Tuning a Minibinder Against a DUF1795 Domain-Containing Protein

The target is a DUF1795 domain-containing protein from Actinomycetota, and the surface the binder covers is mixed in character. Greasy and aromatic side chains lie beside polar ones, with an exposed arginine among them. The binder is a 72-residue minibinder.

Target sequence: MRLSSHGLSAVLPSGWEGAFTTAREAPAVRTAAGVTTRAVPSLPTLHLANFALPPDRGDFGSGAVDVMGARHAFVSVLEYGPECVGTALFSEAGLPRHLTAGDFSPRALQRTRSGQAGLQVFFTEAGRAFCLYVVLGHRGNAATLAGEVSRTLANVTIGPAA
Starting binder sequence: MAKRIRFRLKGKYEYLEIEVYPPDVAVQKDPYEDDTILNVYMPEDYSDEEVKEVKKVVERILKEKGIEYEVL

Modelled complex:
Amino acid sequence: MRLSSHGLSAVLPSGWEGAFTTAREAPAVRTAAGVTTRAVPSLPTLHLANFALPPDRGDFGSGAVDVMGARHAFVSVLEYGPECVGTALFSEAGLPRHLTAGDFSPRALQRTRSGQAGLQVFFTEAGRAFCLYVVLGHRGNAATLAGEVSRTLANVTIGPAA
Amino acid sequence: MAKRIRFRLKGKYEYLEIEVYPPDVAVQKDPYEDDTILNVYMPEDYSDEEVKEVKKVVERILKEKGIEYEVL
Repeated sequence: MRLSSHGLSAVLPSGWEGAFTTAREAPAVRTAAGVTTRAVPSLPTLHLANFALPPDRGDFGSGAVDVMGARHAFVSVLEYGPECVGTALFSEAGLPRHLTAGDFSPRALQRTRSGQAGLQVFFTEAGRAFCLYVVLGHRGNAATLAGEVSRTLANVTIGPAA
Repeated sequence: MAKRIRFRLKGKYEYLEIEVYPPDVAVQKDPYEDDTILNVYMPEDYSDEEVKEVKKVVERILKEKGIEYEVL
């Protein structure tokens, strides 16, 4: 399956689903001058999973991660506003495409759920700032699931938004 | 690894805006059901003092807005 929107594209392996969703809330990022800026509104968030994605789900997987089995993974790629590009938090170069079991921890989860482990990475690619968020259904399967997620992320391309 | 402070806000705050000063801080909000998880991420090289200062700023904002919360 192929999908693309706003300069992001993905070619999904067998057993994987993907969708672009409108962000429920644009991530809030602050300027040095104290002026509140909103992340670019209406930019789609990319969600990927090796299970059926519930249509009513949050940016960080609420509603979806709640129904995950032990061999499932949920991936979210969320974009931030242009003021984030080049800052220390977003200084990692490019989407991480080679994940291992050791990259995942229950402490990285937005909401703690028994057995689950997560990953949160902030990065910049193609002059655009993003967060990668991944939830694994059970940490006992992290080596296998990290491999599946890595193969799926290898087929994600990030280019200019135009 | 980014440094993180987590809060549980008592209530589903879908439209809450939080303004934090310095430019390297990202705020993520996950409202779901009857609470909201708020994560504040900072660069790995923030000192313990800088992290504490960010925490104080966030707590002040939440108190000013009348939001009941706990630190996780």

On the target, Y80, L89, F90 and F122 supply much of the greasy surface, and F60 adds another aromatic side chain. Around them sit S62, D66, Q110, R111 and Q120, which offer polarity or charge. The starting binder meets this surface mostly with strands and loops. Its R4 and R6 hydrogen-bond to target backbone, A26 sits among Y80, F90 and F122, and D30 and D35 form salt bridges with R111. All structures here are computed models, and whether each change helps or hurts binding is likewise a computed prediction that no experiment has checked. In each trial a candidate is compared with the parent, the best design so far.

1. The first candidate carries the substitution P43Q, in a binder loop. It is predicted to bind far more weakly, so the parent stays. In the parent, P43 rests against the target's A88 and L89. With glutamine there, the model finds no reliable placement for the complex. A likely reason is that a polar side chain suits this nonpolar spot poorly.

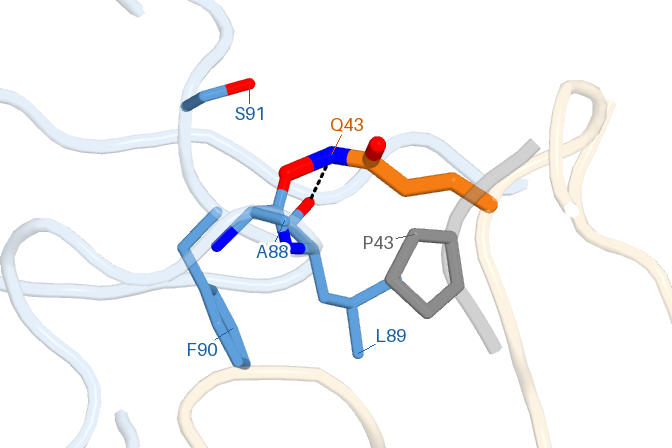
Close-up of P43Q, with the old side chain in gray, the new one in orange and target residues A88, L89, F90 and S91 in blue. In every panel, a dashed line is a polar contact in that particular model; the description keeps to bonds found in a majority of the models.

2. D24F changes another loop residue of the binder. The candidate scores far below the parent, which is kept. D24 normally touches the target's T87, and the phenylalanine model gives no trustworthy pose. Perhaps a large, greasy ring is a poor replacement for a small, charged side chain beside a polar threonine.

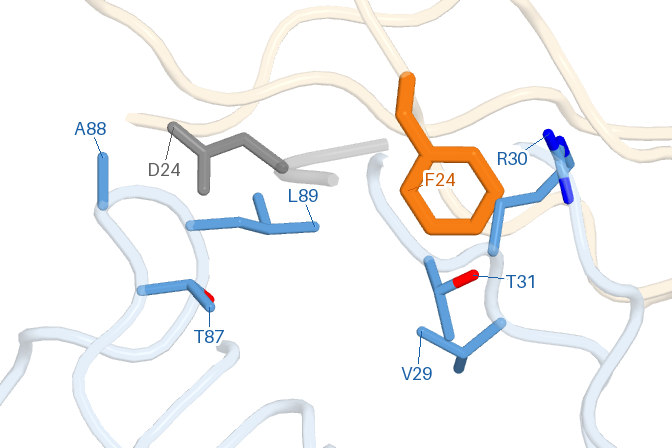
Close-up of D24F, laid onto the earlier design's pose, with target residues T87, A88 and L89 among those drawn.

3. V27N falls in the binder's second strand. It is predicted to be severely damaging, and the parent is unchanged. V27 has no steady contact with the target, so lost contacts cannot explain the result. Asparagine is polar where valine is greasy, which may disturb the binder itself, but that is only a guess.

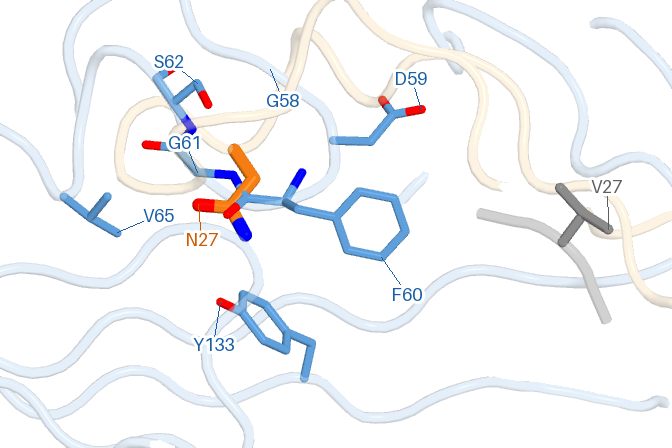
Close-up of V27N, laid onto the earlier design's pose, with target residues F60, S62 and V65 among those drawn.

4. D24Y returns to the loop position that touches T87. This candidate, too, is computed to be strongly unfavorable, and the parent remains. Tyrosine has a hydroxyl group that phenylalanine lacks, yet the complex again cannot be placed with confidence. The shared features of the two failures are added bulk and a lost negative charge, and either could be responsible.

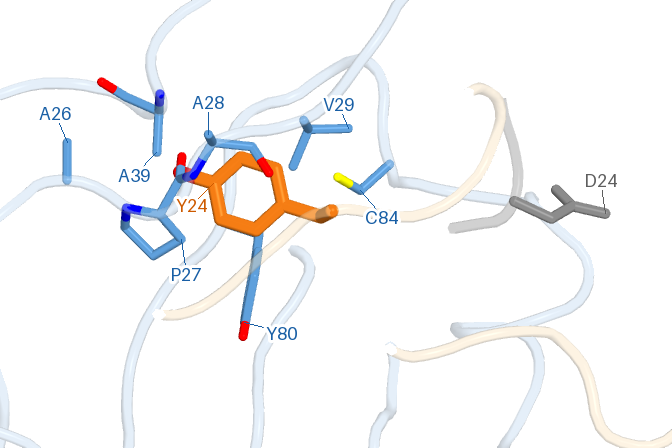
Close-up of D24Y, laid onto the earlier design's pose, with target residues P27, Y80 and C84 among those drawn.

5. A26E/Y32L pairs a strand substitution with a loop substitution. The candidate is predicted to bind more weakly, and the parent stays. E26 still touches Y80 and F122 but no longer F90. Y32 had packed against S62, G63 and D66 and hydrogen-bonded to D66, whereas L32 leans on the target's R57 and G58 instead. Leucine cannot make that hydrogen bond, and glutamate brings charge to a greasy patch. Either change may cost affinity in the model, and this trial cannot separate them.

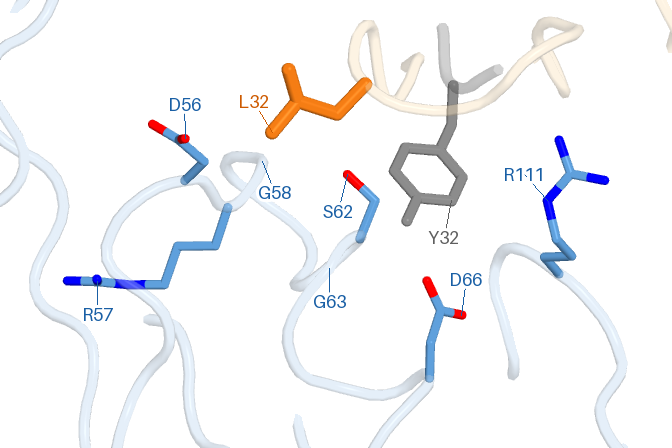
Close-up of Y32L, with target residues R57, G58, S62, G63 and D66 among those drawn.

6. D24M tests a flexible, uncharged side chain beside T87. It scores far below the parent, which carries on. As with the two aromatic residues, no dependable pose emerges. Since methionine has no ring, aromaticity cannot be the common fault. Greater size and the missing charge remain plausible causes.

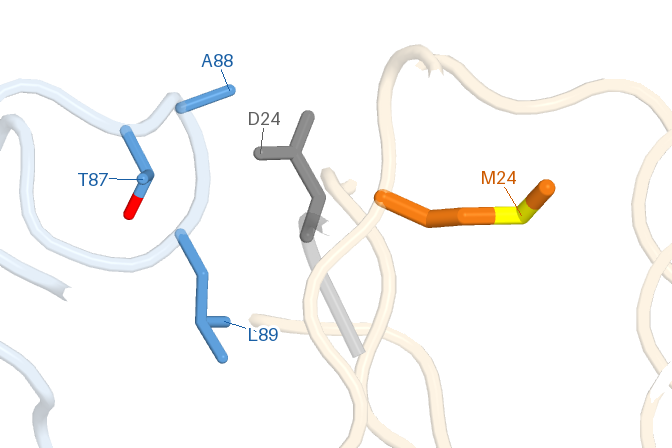
Close-up of D24M, with target residues T87, A88 and L89.

7. R6Y alters the binder's first strand. The candidate is predicted to be highly damaging, so the parent is retained. The side chain of R6 hydrogen-bonds to the backbone of the target's Q110, and the tyrosine version yields no confident complex. Tyrosine is uncharged and offers fewer hydrogen-bonding groups than arginine, which may be why it cannot stand in.

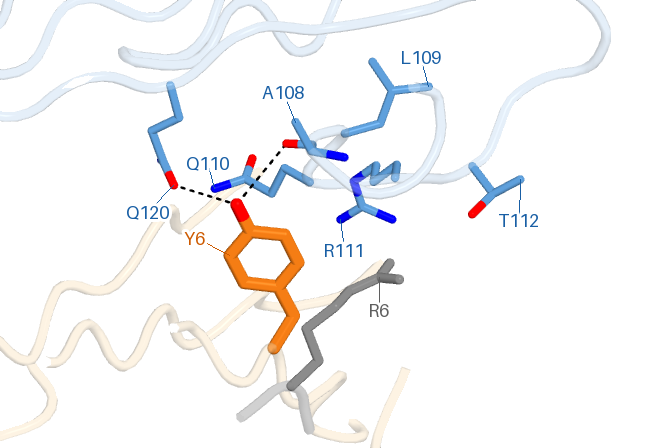
Close-up of R6Y, with target residues L109, Q110, R111 and T112 among those drawn.

8. D30Q/I37Y changes two strand residues near the target's R111. It is predicted to bind more tightly and becomes the parent. D30 gives up its salt bridge with R111 and its hydrogen bond to S62, while Q30 packs against F60 and Q110. Y37 covers R111, as I37 did. R6 now bonds to T112 and to the backbone of L109 instead of that of Q110, and the backbone of P31 bonds to S62. The new contacts may outweigh the lost salt bridge, but the pair shares the credit.

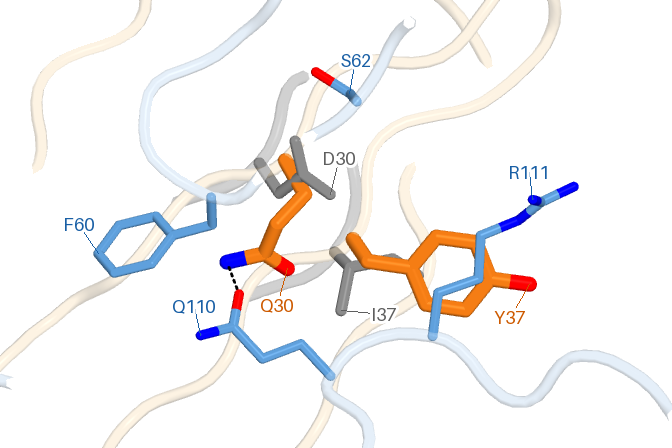
Close-up of D30Q and I37Y, with target residues F60, S62, Q110 and R111.

9. E19P places a proline in a binder loop. The candidate scores below the parent, which is kept. E19 touches the target's T37, and P19 makes no steady contact. Farther away, Y32 loses S62 and D66, while the backbone of P31 switches its hydrogen bond from S62 to R111. Proline is shorter and more rigid than glutamate, which may explain the lost contact at T37.

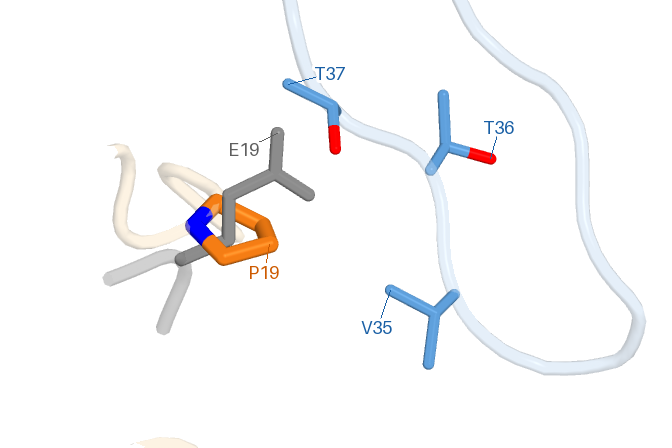
Close-up of E19P, with target residues V35, T36 and T37.

10. Y37E puts a negative charge where the parent's tyrosine packs on the target's R111. It is computed to be very unfavorable, and the parent holds. Opposite charges might be expected to attract here, yet the model reaches no confident pose. Charge alone apparently does not replace what the aromatic side chain provides.

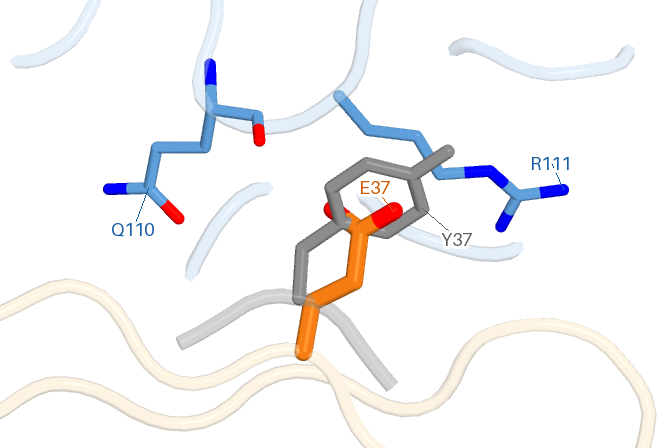
Close-up of Y37E, with target residues Q110 and R111.

11. E17I/P43V changes two loop residues of the binder. The candidate is predicted to be damaging, and the parent is unchanged. E17 loses its contact with T37, leaving I17 only a marginal touch on A26 and A28 of the target. V43 still rests on A88 and L89, although the binder's Y41 lets go of L89. The lost polar contact at position 17 is a possible cause, but the two substitutions were not tested apart.

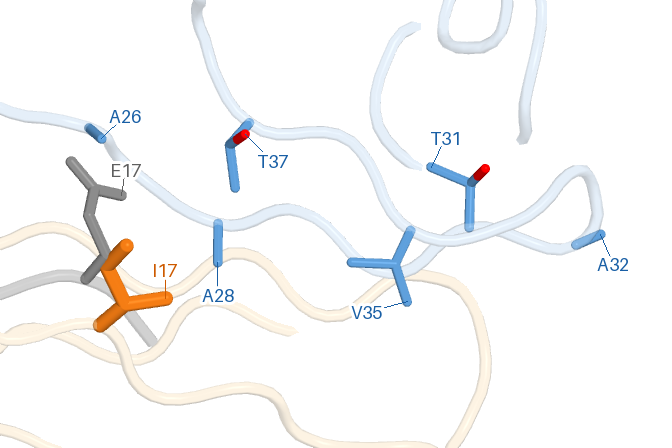
Close-up of E17I, with target residues A26, A28 and T37 among those drawn.

12. P31A trims a proline in the second strand to alanine. This substitution is predicted to be advantageous, and the candidate becomes the parent. The backbone hydrogen bond to the target's S62 survives. Elsewhere R6 loses its bond to the backbone of L109, and Y41 loses L89, so the contacts do not explain the gain. Alanine is less rigid than proline, which might ease the strand's fit.

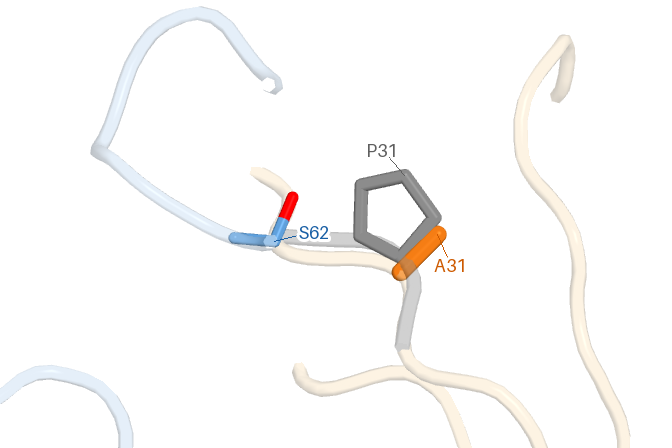
Close-up of P31A, with target residue S62.

13. P23N/D35W joins a loop substitution to one in the third strand. The candidate is predicted to bind far more weakly, and the parent stays. P23 packs on E83, C84 and T87, all of which N23 loses. D35 has only a marginal touch on R111 in this parent, and W35 has no steady contact. A new salt bridge from the binder's E14 to the target's R24 does not rescue the score. Losing the P23 contacts is a plausible cause, though D35W may contribute.

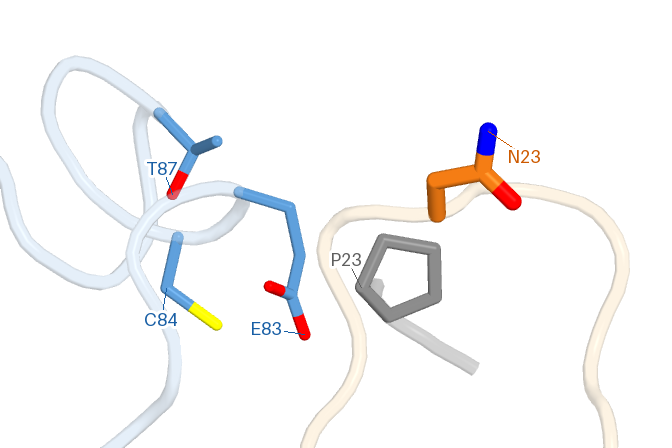
Close-up of P23N, with target residues E83, C84 and T87.

14. A26V enlarges a small, greasy side chain in the second strand. It scores above the parent and takes its place. A26 touches Y80 and F122, and V26 reaches L89 and F90 as well. Q30 also gains a hydrogen bond to Q110, and E17 now packs on P27. The extra nonpolar surface of valine probably suits this greasy, aromatic pocket.

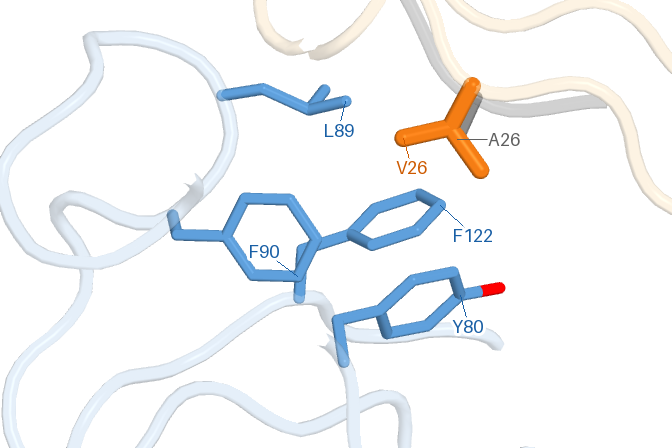
Close-up of A26V, with target residues Y80, L89, F90 and F122.

15. Q30L swaps a polar side chain for a greasy one of similar size. The candidate is predicted to be severely damaging, so the parent remains. L30 still packs on F60 and Q110, but the hydrogen bond to Q110 is gone. Because the packing persists, the loss of polarity is the likelier problem.

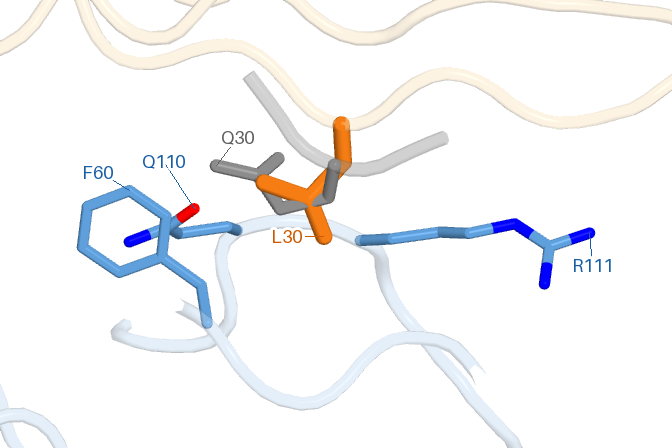
Close-up of Q30L, with target residues F60, Q110 and R111.

16. Y37I restores the starting design's isoleucine in the improved background. It is predicted to bind more weakly, and the parent is kept. I37 still packs on R111, but R6 loses the backbone of L109 and E17 loses P27. Tyrosine's aromatic ring may be a better partner for the positively charged arginine than a purely aliphatic side chain.

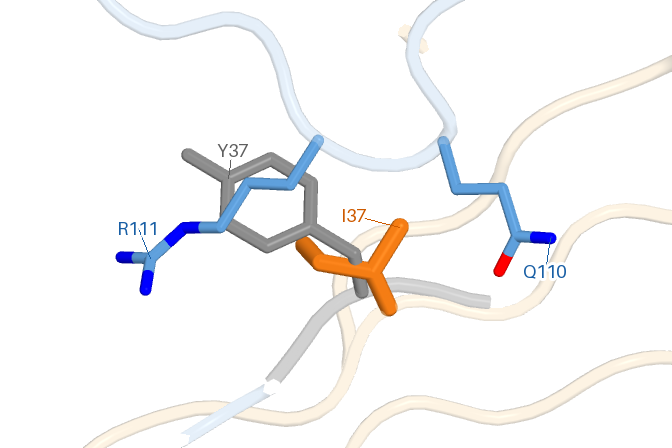
Close-up of Y37I, with target residues Q110 and R111.

17. P23F/Y37L combines a loop substitution with one in the third strand. The candidate scores far below the parent, which stands. The whole pose shifts, and F23 holds none of P23's contacts with E83, C84 and T87. L37 keeps touching R111, but R6 loses both L109 and T112. The bulk of phenylalanine may be hard to fit at position 23, although the pair cannot be untangled.

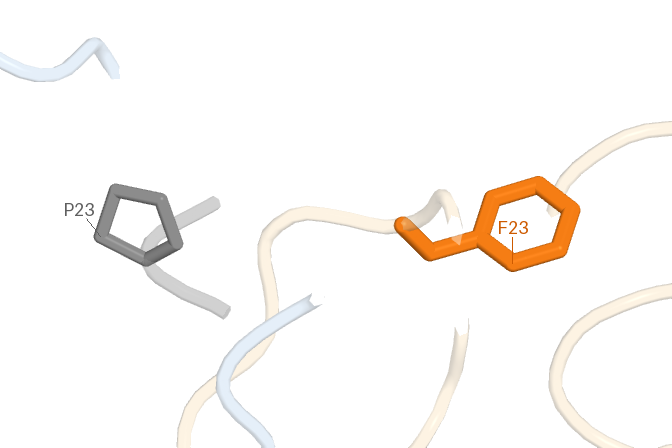
Close-up of P23F, with the old binder laid onto the new pose and no target residue near enough to be drawn.

18. K29M replaces a charged strand residue with a greasy one. It is computed to be unfavorable, and the parent remains. K29 only grazes the target's F60, while M29 packs on P27. In exchange, E17 leaves P27 and P23 lets go of C84 and T87. New contacts also form at the target's A28, V29 and R30, so the balance is hard to read. The weakened hold of P23 may matter most.

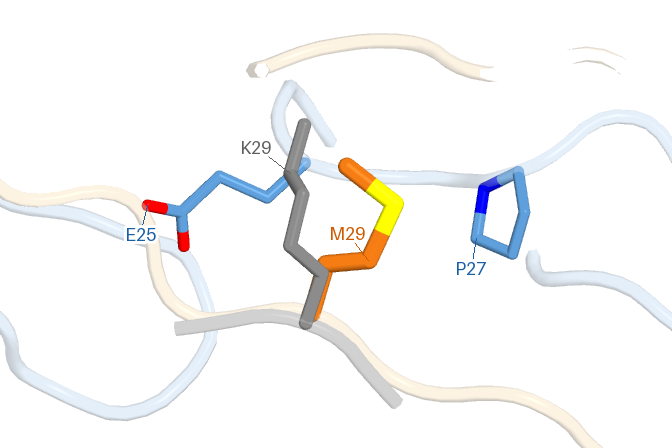
Close-up of K29M, with target residues E25 and P27.

The best design overall is therefore the one that carries D30Q, I37Y, P31A and A26V, and it is predicted to bind far more tightly than the starting binder.

Final binder sequence: MAKRIRFRLKGKYEYLEIEVYPPDVVVQKQAYEDDTYLNVYMPEDYSDEEVKEVKKVVERILKEKGIEYEVL

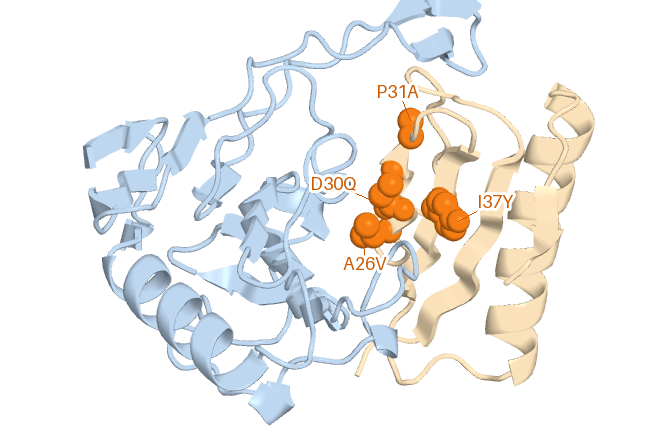
The whole final complex, with the target in pale blue, the binder in pale orange and the side chains that differ from the start shown as orange spheres.

What this target wants from a binder, as far as the predictions show, is greasy contact and polar contact, each in its own place. Position 26 faces Y80, L89, F90 and F122, and the model favors valine over alanine there; glutamate fares worse, though it was tried only alongside Y32L. Position 43, against A88 and L89, favors proline over glutamine, while valine remains unresolved.

Near Q110 and R111, the predictions favor glutamine at 30, since leucine keeps the packing but loses the hydrogen bond. They favor tyrosine at 37, where isoleucine and glutamate both score lower. R6 appears valuable for its hydrogen bonds to the target, and tyrosine does not replace it. R4, Q28, N39 and Y41 also make contacts in the final model, but no substitution tested them.

At the edge near T87, the predictions favor aspartate at 24 over anything large and uncharged. Proline at 23 also looks worth keeping, although both of its replacements came with a second change. Alanine is favored over proline at 31 for reasons the contacts leave open. The things to avoid are polar side chains against the greasy patch, purely greasy ones where a hydrogen bond is needed, and bulk beside T87. V27 adds a caution: a residue with no steady target contact can still matter to the prediction.